Nanobody design against a YopX domain protein

The target was a YopX protein domain-containing protein from Eubacteriales, and the sequence used may represent a single domain.

Target sequence: MREILFKAKQTNNAQWVEGYFFKDGESNCYIQQGDTGLYYLVNPVTVCEFTGFYDTSVRRIFESDILRVWHSEKPEDFTDFLVYFCEPTGSRVAVSLNSKLEVYDLFKLTLAVRYEVVDNAYDNMEKISEVMLNA

Starting nanobody: QVQLQESGGGLVQAGGSLRLSCAASGTTAPPIFVGWYRQAPGKQREWVAGILLNDYTGYADFVKGRFTISRDNAKNTVFLQMNSLKPEDTAVYYCNRLDPGRLGAPAPWGKGTQVTVSS

Structure prediction before any mutation:
């Protein structure tokens, strides 16, 4: 059964933490880290939901991650994708970060031999903005 | 099918404020990303500010602290509040957006809105 997990940036140091998301009665947002049980105050606008998929390095793929997908064994032969949820359908999808801006089901990208999380939009919005500028 | 219309520009004295609007038609879904860009005469278009689906905002270094991007999903509109304007901010301002769904193509660039900051 897929766990309902999130990641978000801690308010005090902007570092990512993964785990279980919850709010207290005062509108504070936390992530309880699963392996330590520790609670971290987080910035709610950075909350990213776990997609249920892992990359080929066995890292969890979250909403707003930038996923690098290789088309061959050549290290330069890749496309980067922005992962997001398509709210009307509930689908986990990804858009190519190139001039084509092609949208794929995330599942289809996980059929590649190698794909890895390399960034997140909340760390590198400029990557998205540059693609949009040149698209 | 998405159409973008920028508005709110004008002539303002240095130190003044303007509020730009980016209205979208032809879509009902909230965008994944909206960016404000600007182009001064003789220069390339450059990113100014962006907003992601969860209202996470980002700013180019040259405008950080003076501009604020926000949105009103009910009106399908994104705003750029521009304070403490400088003559260097003189440019045509444009918006663009990345929409969800499988259509893929971004909306065409609009005509933009002119911002002129006098000394």
């Amino acid at each position: 059964m897929r766990e309902i997990l999130f990641k978000a940036k801690q308010t005090n140091n902007a570092q990512w933490v993964e785990g279980y998301f919850f709010k207290d009665g005062e509108s504070n947002c936390y992530i309880q880290q699963g392996d330590t049980g520790l609670y971290y105050l987080v910035n709610p606008v950075t909350v990213c939901e776990f997609t249920g998929f892992y990359d080929t390095s066995v890292r969890r793929i979250f909403e707003s991650d930038i996923l690098r997908v290789w088309h061959s064994e050549k290290p330069e032969d890749f496309t980067d994708f922005l992962v997001y949820f398509c709210e009307p359908t509930g689908s986990r999808v990804a858009v190519s970060l190139n001039s084509k801006l092609e949208v794929y089901d995330l599942f289809k990208l996980t059929l590649a031999v190698r794909y890895e999380v390399v960034d997140n939009a909340y760390d590198n919005m400029e990557k998205i903005s540059e693609v949009m500028l040149n698209a | 099918q998405v159409q973008l219309q920028e508005s709110g520009g004008g002539l303002v004295q240095a130190g003044g404020s303007l509020r730009l609007s980016c209205a979208a038609s032809g879509t009902t879904a909230p965008p994944i990303f909206v960016g404000w860009y600007r182009q001064a005469p003789g220069k390339q278009r450059e990113w100014v500010a962006g907003i992601l689906l969860n209202d996470y905002t980002g700013y180019a270094d040259f405008v950080k602290g003076r501009f604020t991007i926000s949105r009103d999903n009910a009106k399908n509109t994104v705003f750029l509040q521009m304070n403490s304007l400088k003559p260097e901010d003189t440019a045509v301002y444009y918006c663009n957006r990345l929409d969800p769904g499988r259509l893929g193509a971004p909306a065409p660039w609009g005509k933009g809105t002119q911002v002129t900051v006098s000394s």

Both chains were numbered sequentially, with no antibody numbering scheme. The site was largely hydrophobic, comprising a helical stretch of the target around Y122, M125, S129 and M132, along with V45, T46, Y84, V95 and L101. All structures and binding outcomes were computed, and none was checked by experiment. Every replacement was made in the nanobody.

Trial 1 combined N96R and L98F in CDR3. N96 had grazed target M132, while L98 lay against V95 and M132. Predicted affinity was about unchanged, and the starting design remained the running best. The arginine hydrogen-bonded to the target backbone at M132 and A135, and the phenylalanine reached L101, but these added contacts brought no evident benefit.

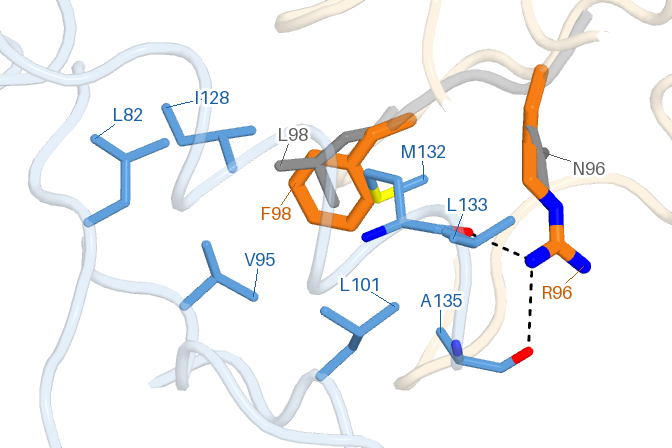
N96R and L98F near target V95, L101, M132 and A135, with old side chains gray, new ones orange and target residues blue. Here and below, any dashes link polar atoms that lie close in one sampled model; only those that persist from model to model count as bonds in the text.

Trial 2 made Y56T in CDR2. The tyrosine had touched target V45, T46, Y122 and M125 and hydrogen-bonded to the backbone of Y122. Predicted affinity fell, and the replacement was dropped. Threonine reached only Y122, probably being too short to span the patch that the ring had covered.

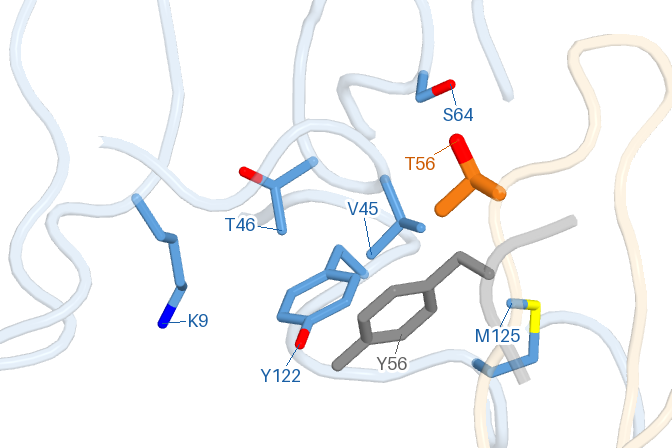
Y56T beside target V45, T46, Y122 and M125.

Trial 3 made G58A in CDR2, where glycine had scarcely met target M125. The modelled interaction held about level, so glycine stayed. The new methyl rested on M125 while nanobody W47 lost its contact there, suggesting an exchange with no net gain.

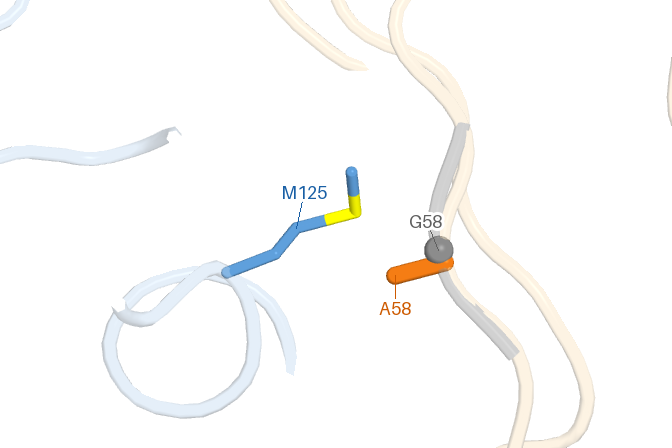
G58A beside target M125.

Trial 4 paired Y56K with N96Y, replacing the ring across target V45, T46, Y122 and M125 and the asparagine near M132. The variant was a far poorer predicted binder and was set aside. The nanobody adopted a different pose, with the lysine salt-bridged to target E130 and the new tyrosine against L101. Losing the ring at position 56 may have unseated it, though the two effects could not be separated.

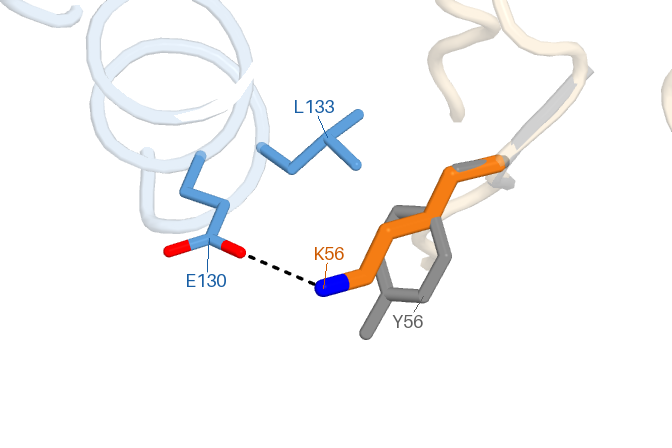
Y56K near target E130 and L133, with the earlier binder laid onto the variant's pose.

Trial 5 made L52F and N54S in CDR2. L52 had contacted target A121, Y122 and M125, while N54 touched V45 and hydrogen-bonded to Y122 and the V47 backbone. Predicted affinity rose, and this became the running best. Phenylalanine kept leucine's partners and added target I128, perhaps filling the hydrophobic surface more fully. Serine kept the bond to Y122 and bonded to the backbone of V45 instead of V47. Nanobody W47 also gained a hydrogen bond to target S129. Neither replacement could be credited alone.

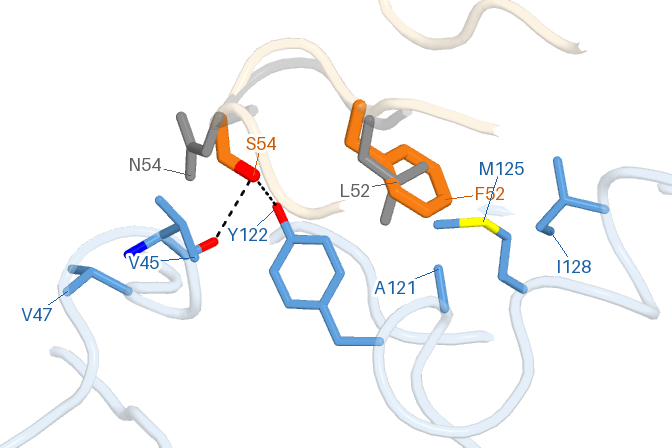
L52F and N54S among target V45, V47, Y122, M125 and I128.

Trial 6 combined F33E, S54N and L98I. F33, in CDR1, had covered target M125, I128, S129 and M132; S54 bonded to V45 and Y122; and L98 touched V95 and M132. Predicted affinity was far lower, and the running best stood. The variant could not be placed reliably, leaving its contacts unknown. Putting a charged glutamate against the hydrophobic helix face was a plausible cause, but was not tested separately.

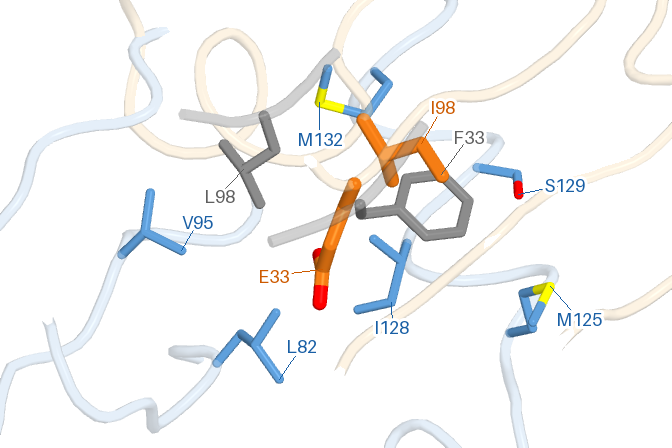
F33E and L98I near target V95, M125, I128 and M132, with the variant laid onto the earlier pose.

Trial 7 introduced I32Y, D55G and P106I. I32 had leaned on target Y84, D55 had brushed V45, and P106 had touched L101. The modelled interaction got stronger, and all three were carried forward. The tyrosine added target L82 and a hydrogen bond to S64, the isoleucine reached M132 and A135 as well as L101, and the glycine remained peripheral. Wider coverage by the two larger side chains may have explained the joint gain, which came even though nanobody Y37 and Y56 lost hydrogen bonds to the target backbone.

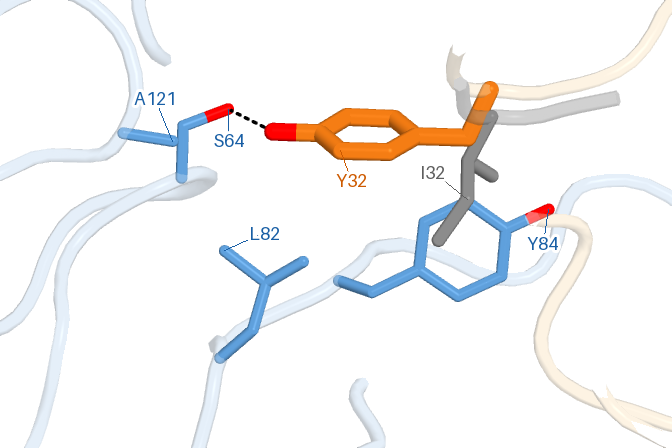
I32Y beside target S64, L82 and Y84.

Trial 8 made P100L in CDR3, where proline had rested on target Y84 and V95. Predicted affinity was higher, making this the running best. Leucine kept both partners, and the backbone of neighbouring G101 gained a hydrogen bond to target Y84. Nanobody Y37 also bonded to target S129, and nanobody N96 settled against M132. Removing proline's constraint probably let the loop fit more closely.

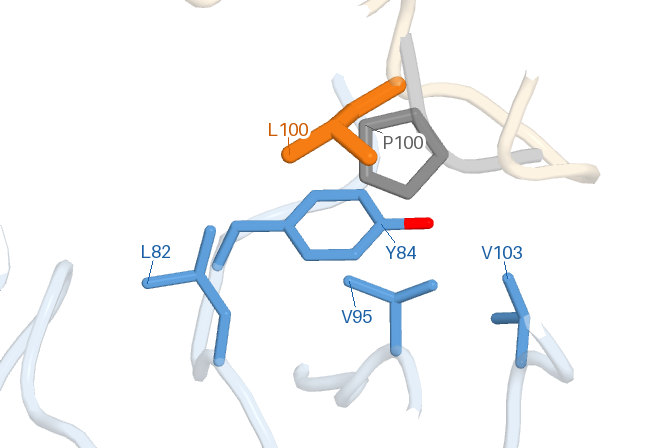
P100L beside target L82, Y84, V95 and V103.

Trial 9 made G50W and Y56W. G50 had only skimmed target M125, whereas Y56 spanned V45, T46, Y122 and M125. This variant was expected to be a weaker binder and was not kept. W50 pressed on target M125, while W56 left that residue, reached K9 and bonded to the Y122 backbone. Nanobody W47 lost its bond to target S129, and L98 its contact with M132, suggesting that two bulky rings disturbed the surrounding fit.

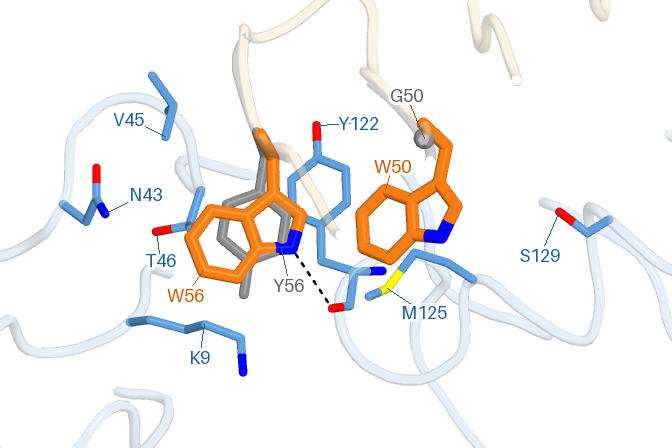
G50W and Y56W near target K9, V45, Y122, M125 and S129.

Trial 10 made T57Y and G58M, at two positions that had hardly touched target M125. Predicted affinity fell, leaving the running best in place. The tyrosine stayed marginal, and the methionine met M125 as nanobody Y56 lost it. The longer side chain at position 58 may have crowded a useful neighbour.

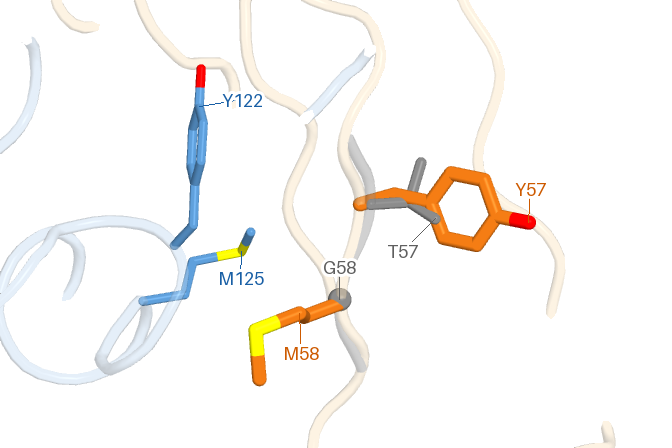
T57Y and G58M near target Y122 and M125.

Trial 11 made the reversions S54N and L100P. Serine had bonded to target Y122 and the V45 backbone, and leucine had touched Y84 and V95. The modelled interaction got weaker, so neither was kept. Asparagine lacked the backbone bond, and with proline restored, the bond from nanobody G101 to target Y84 disappeared. Given trial 8, proline likely explained at least part of the loss.

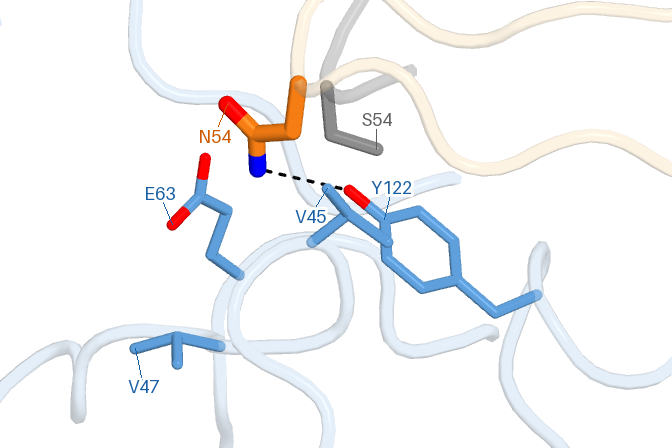
S54N beside target V45, V47 and Y122.

Trial 12 combined Y32E, Y56F and G58H. Y32 had engaged target S64 and L82, Y56 had covered V45, T46, Y122 and M125, and G58 lay at the edge of M125. Predicted affinity fell sharply, and the variant was discarded. Glutamate found no stable partner, phenylalanine kept the contacts of Y56, and histidine touched M125. Nanobody Y37 also came away from target S129. The lost contacts at position 32 or crowding at 58 could have been responsible.

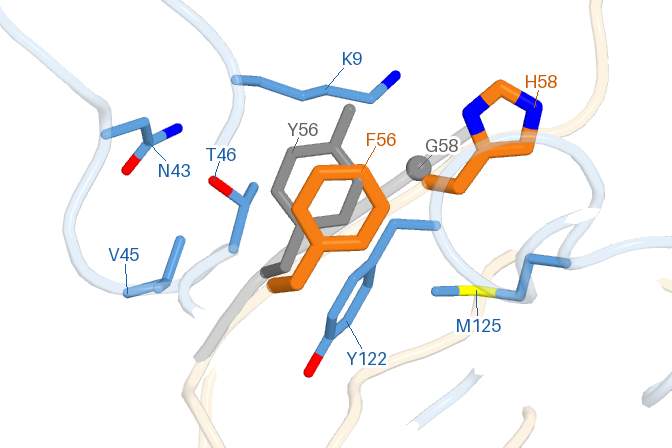
Y56F and G58H near target V45, T46, Y122 and M125.

Trial 13 made I106F in CDR3, where isoleucine had nestled among target L101, V131, M132 and A135. The result was a poorer predicted binder, and isoleucine stayed. Phenylalanine touched the same residues, so the contacts did not explain the loss; a flat ring may have fitted less well.

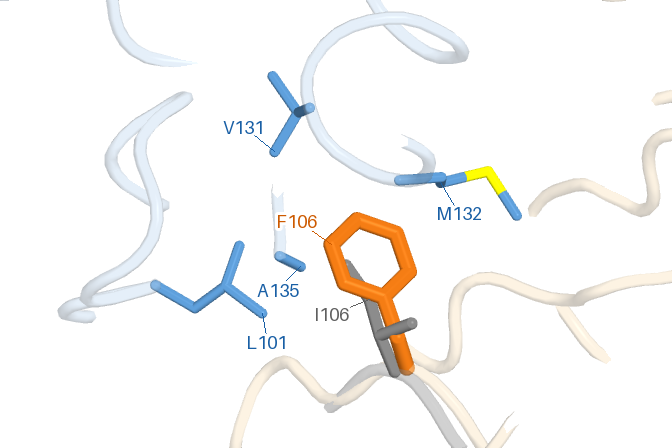
I106F among target L101, V131, M132 and A135.

Trial 14 combined Y56H, G58T and A105I. Y56 had lain across target V45, T46, Y122 and M125, while G58 and A105 grazed M125 and L101, respectively. Predicted affinity was lower, and none was retained. Histidine bonded to the Y122 backbone but lost M125, and the other two remained peripheral. Nanobody F33 and Y37 lost target I128 and S129, respectively, suggesting a looser hold on the helix.

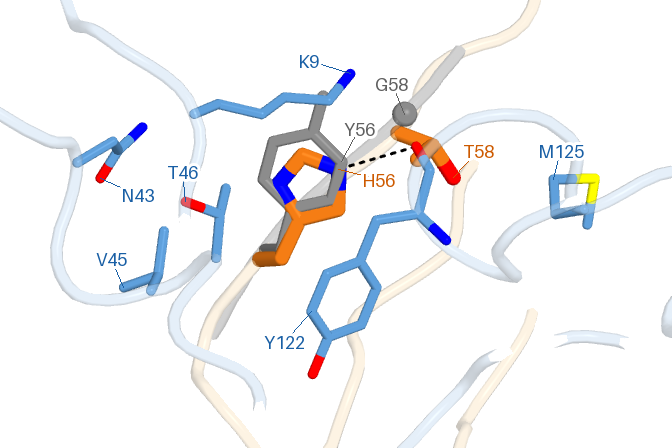
Y56H and G58T near target V45, T46, Y122 and M125.

Trial 15 made L98V, shortening a side chain that had rested on target M132. The modelled interaction weakened, and leucine was kept. Valine still touched M132, so the contacts gave no clear reason, although it may have filled the space less completely.

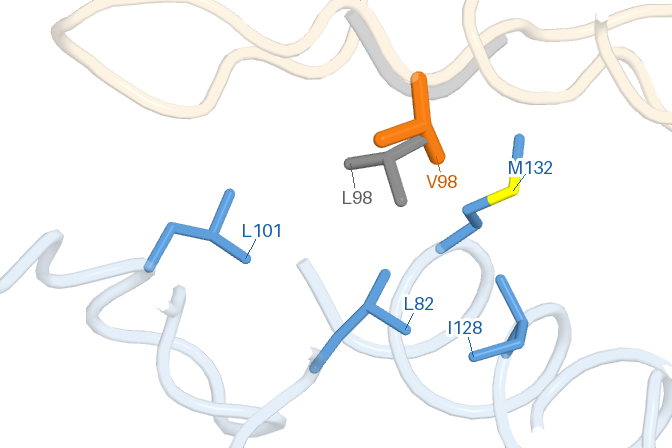
L98V near target L82, L101, I128 and M132.

Trial 16 made L103I in CDR3, where leucine had only brushed target Y84 and V103. Predicted affinity stayed about the same, as did the choice of running best. Isoleucine merely grazed V103, consistent with a position at the fringe of the interface.

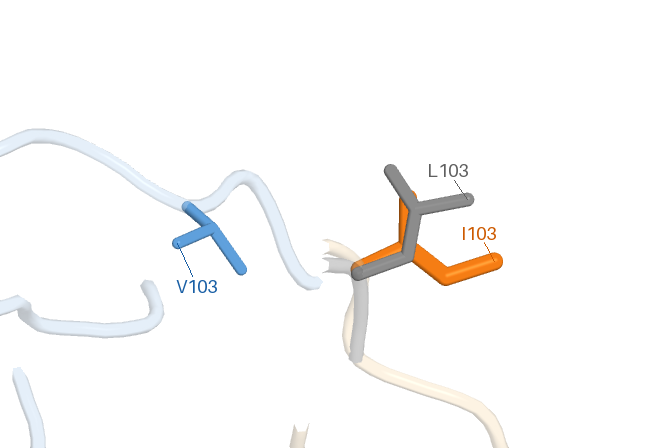
L103I beside target V103.

The overall best was the design from trial 8, carrying I32Y, L52F, N54S, D55G, P100L and P106I. Its interface was modelled with confidence, and its predicted affinity was far higher than that of the starting nanobody.

Final sequence: QVQLQESGGGLVQAGGSLRLSCAASGTTAPPYFVGWYRQAPGKQREWVAGIFLSGYTGYADFVKGRFTISRDNAKNTVFLQMNSLKPEDTAVYYCNRLDLGRLGAIAPWGKGTQVTVSS

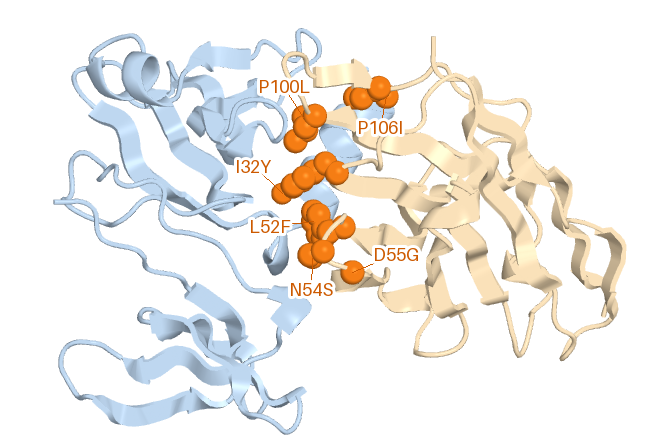
The whole final complex, with the target pale blue, the binder pale orange and side chains that differ from the start as orange spheres.

The predictions favored broad hydrophobic coverage of the target's helical stretch from A121 to L133. Nanobody F33, F52 and Y56 supplied aromatic rings there, alongside framework Y37, R45, W47 and W109, which were never varied. In CDR3, single replacements favored leucine over valine at 98, leucine over proline at 100, and isoleucine over phenylalanine at 106. Hydroxyl-bearing Y32 and S54 offered hydrogen bonds to target S64 and to V45 and Y122, respectively, though they, like F52, were tested only in combinations.

The predictions disfavored shrinking Y56 to threonine, and no variant lacking that tyrosine matched the running best. Combinations that put a charge at nanobody position 32, 33 or 56 fared worst, and those with tryptophan at 50 or anything larger than alanine at 58 also lowered predicted affinity. Overall, they favored uncharged side chains that extended coverage of the site without displacing their neighbours.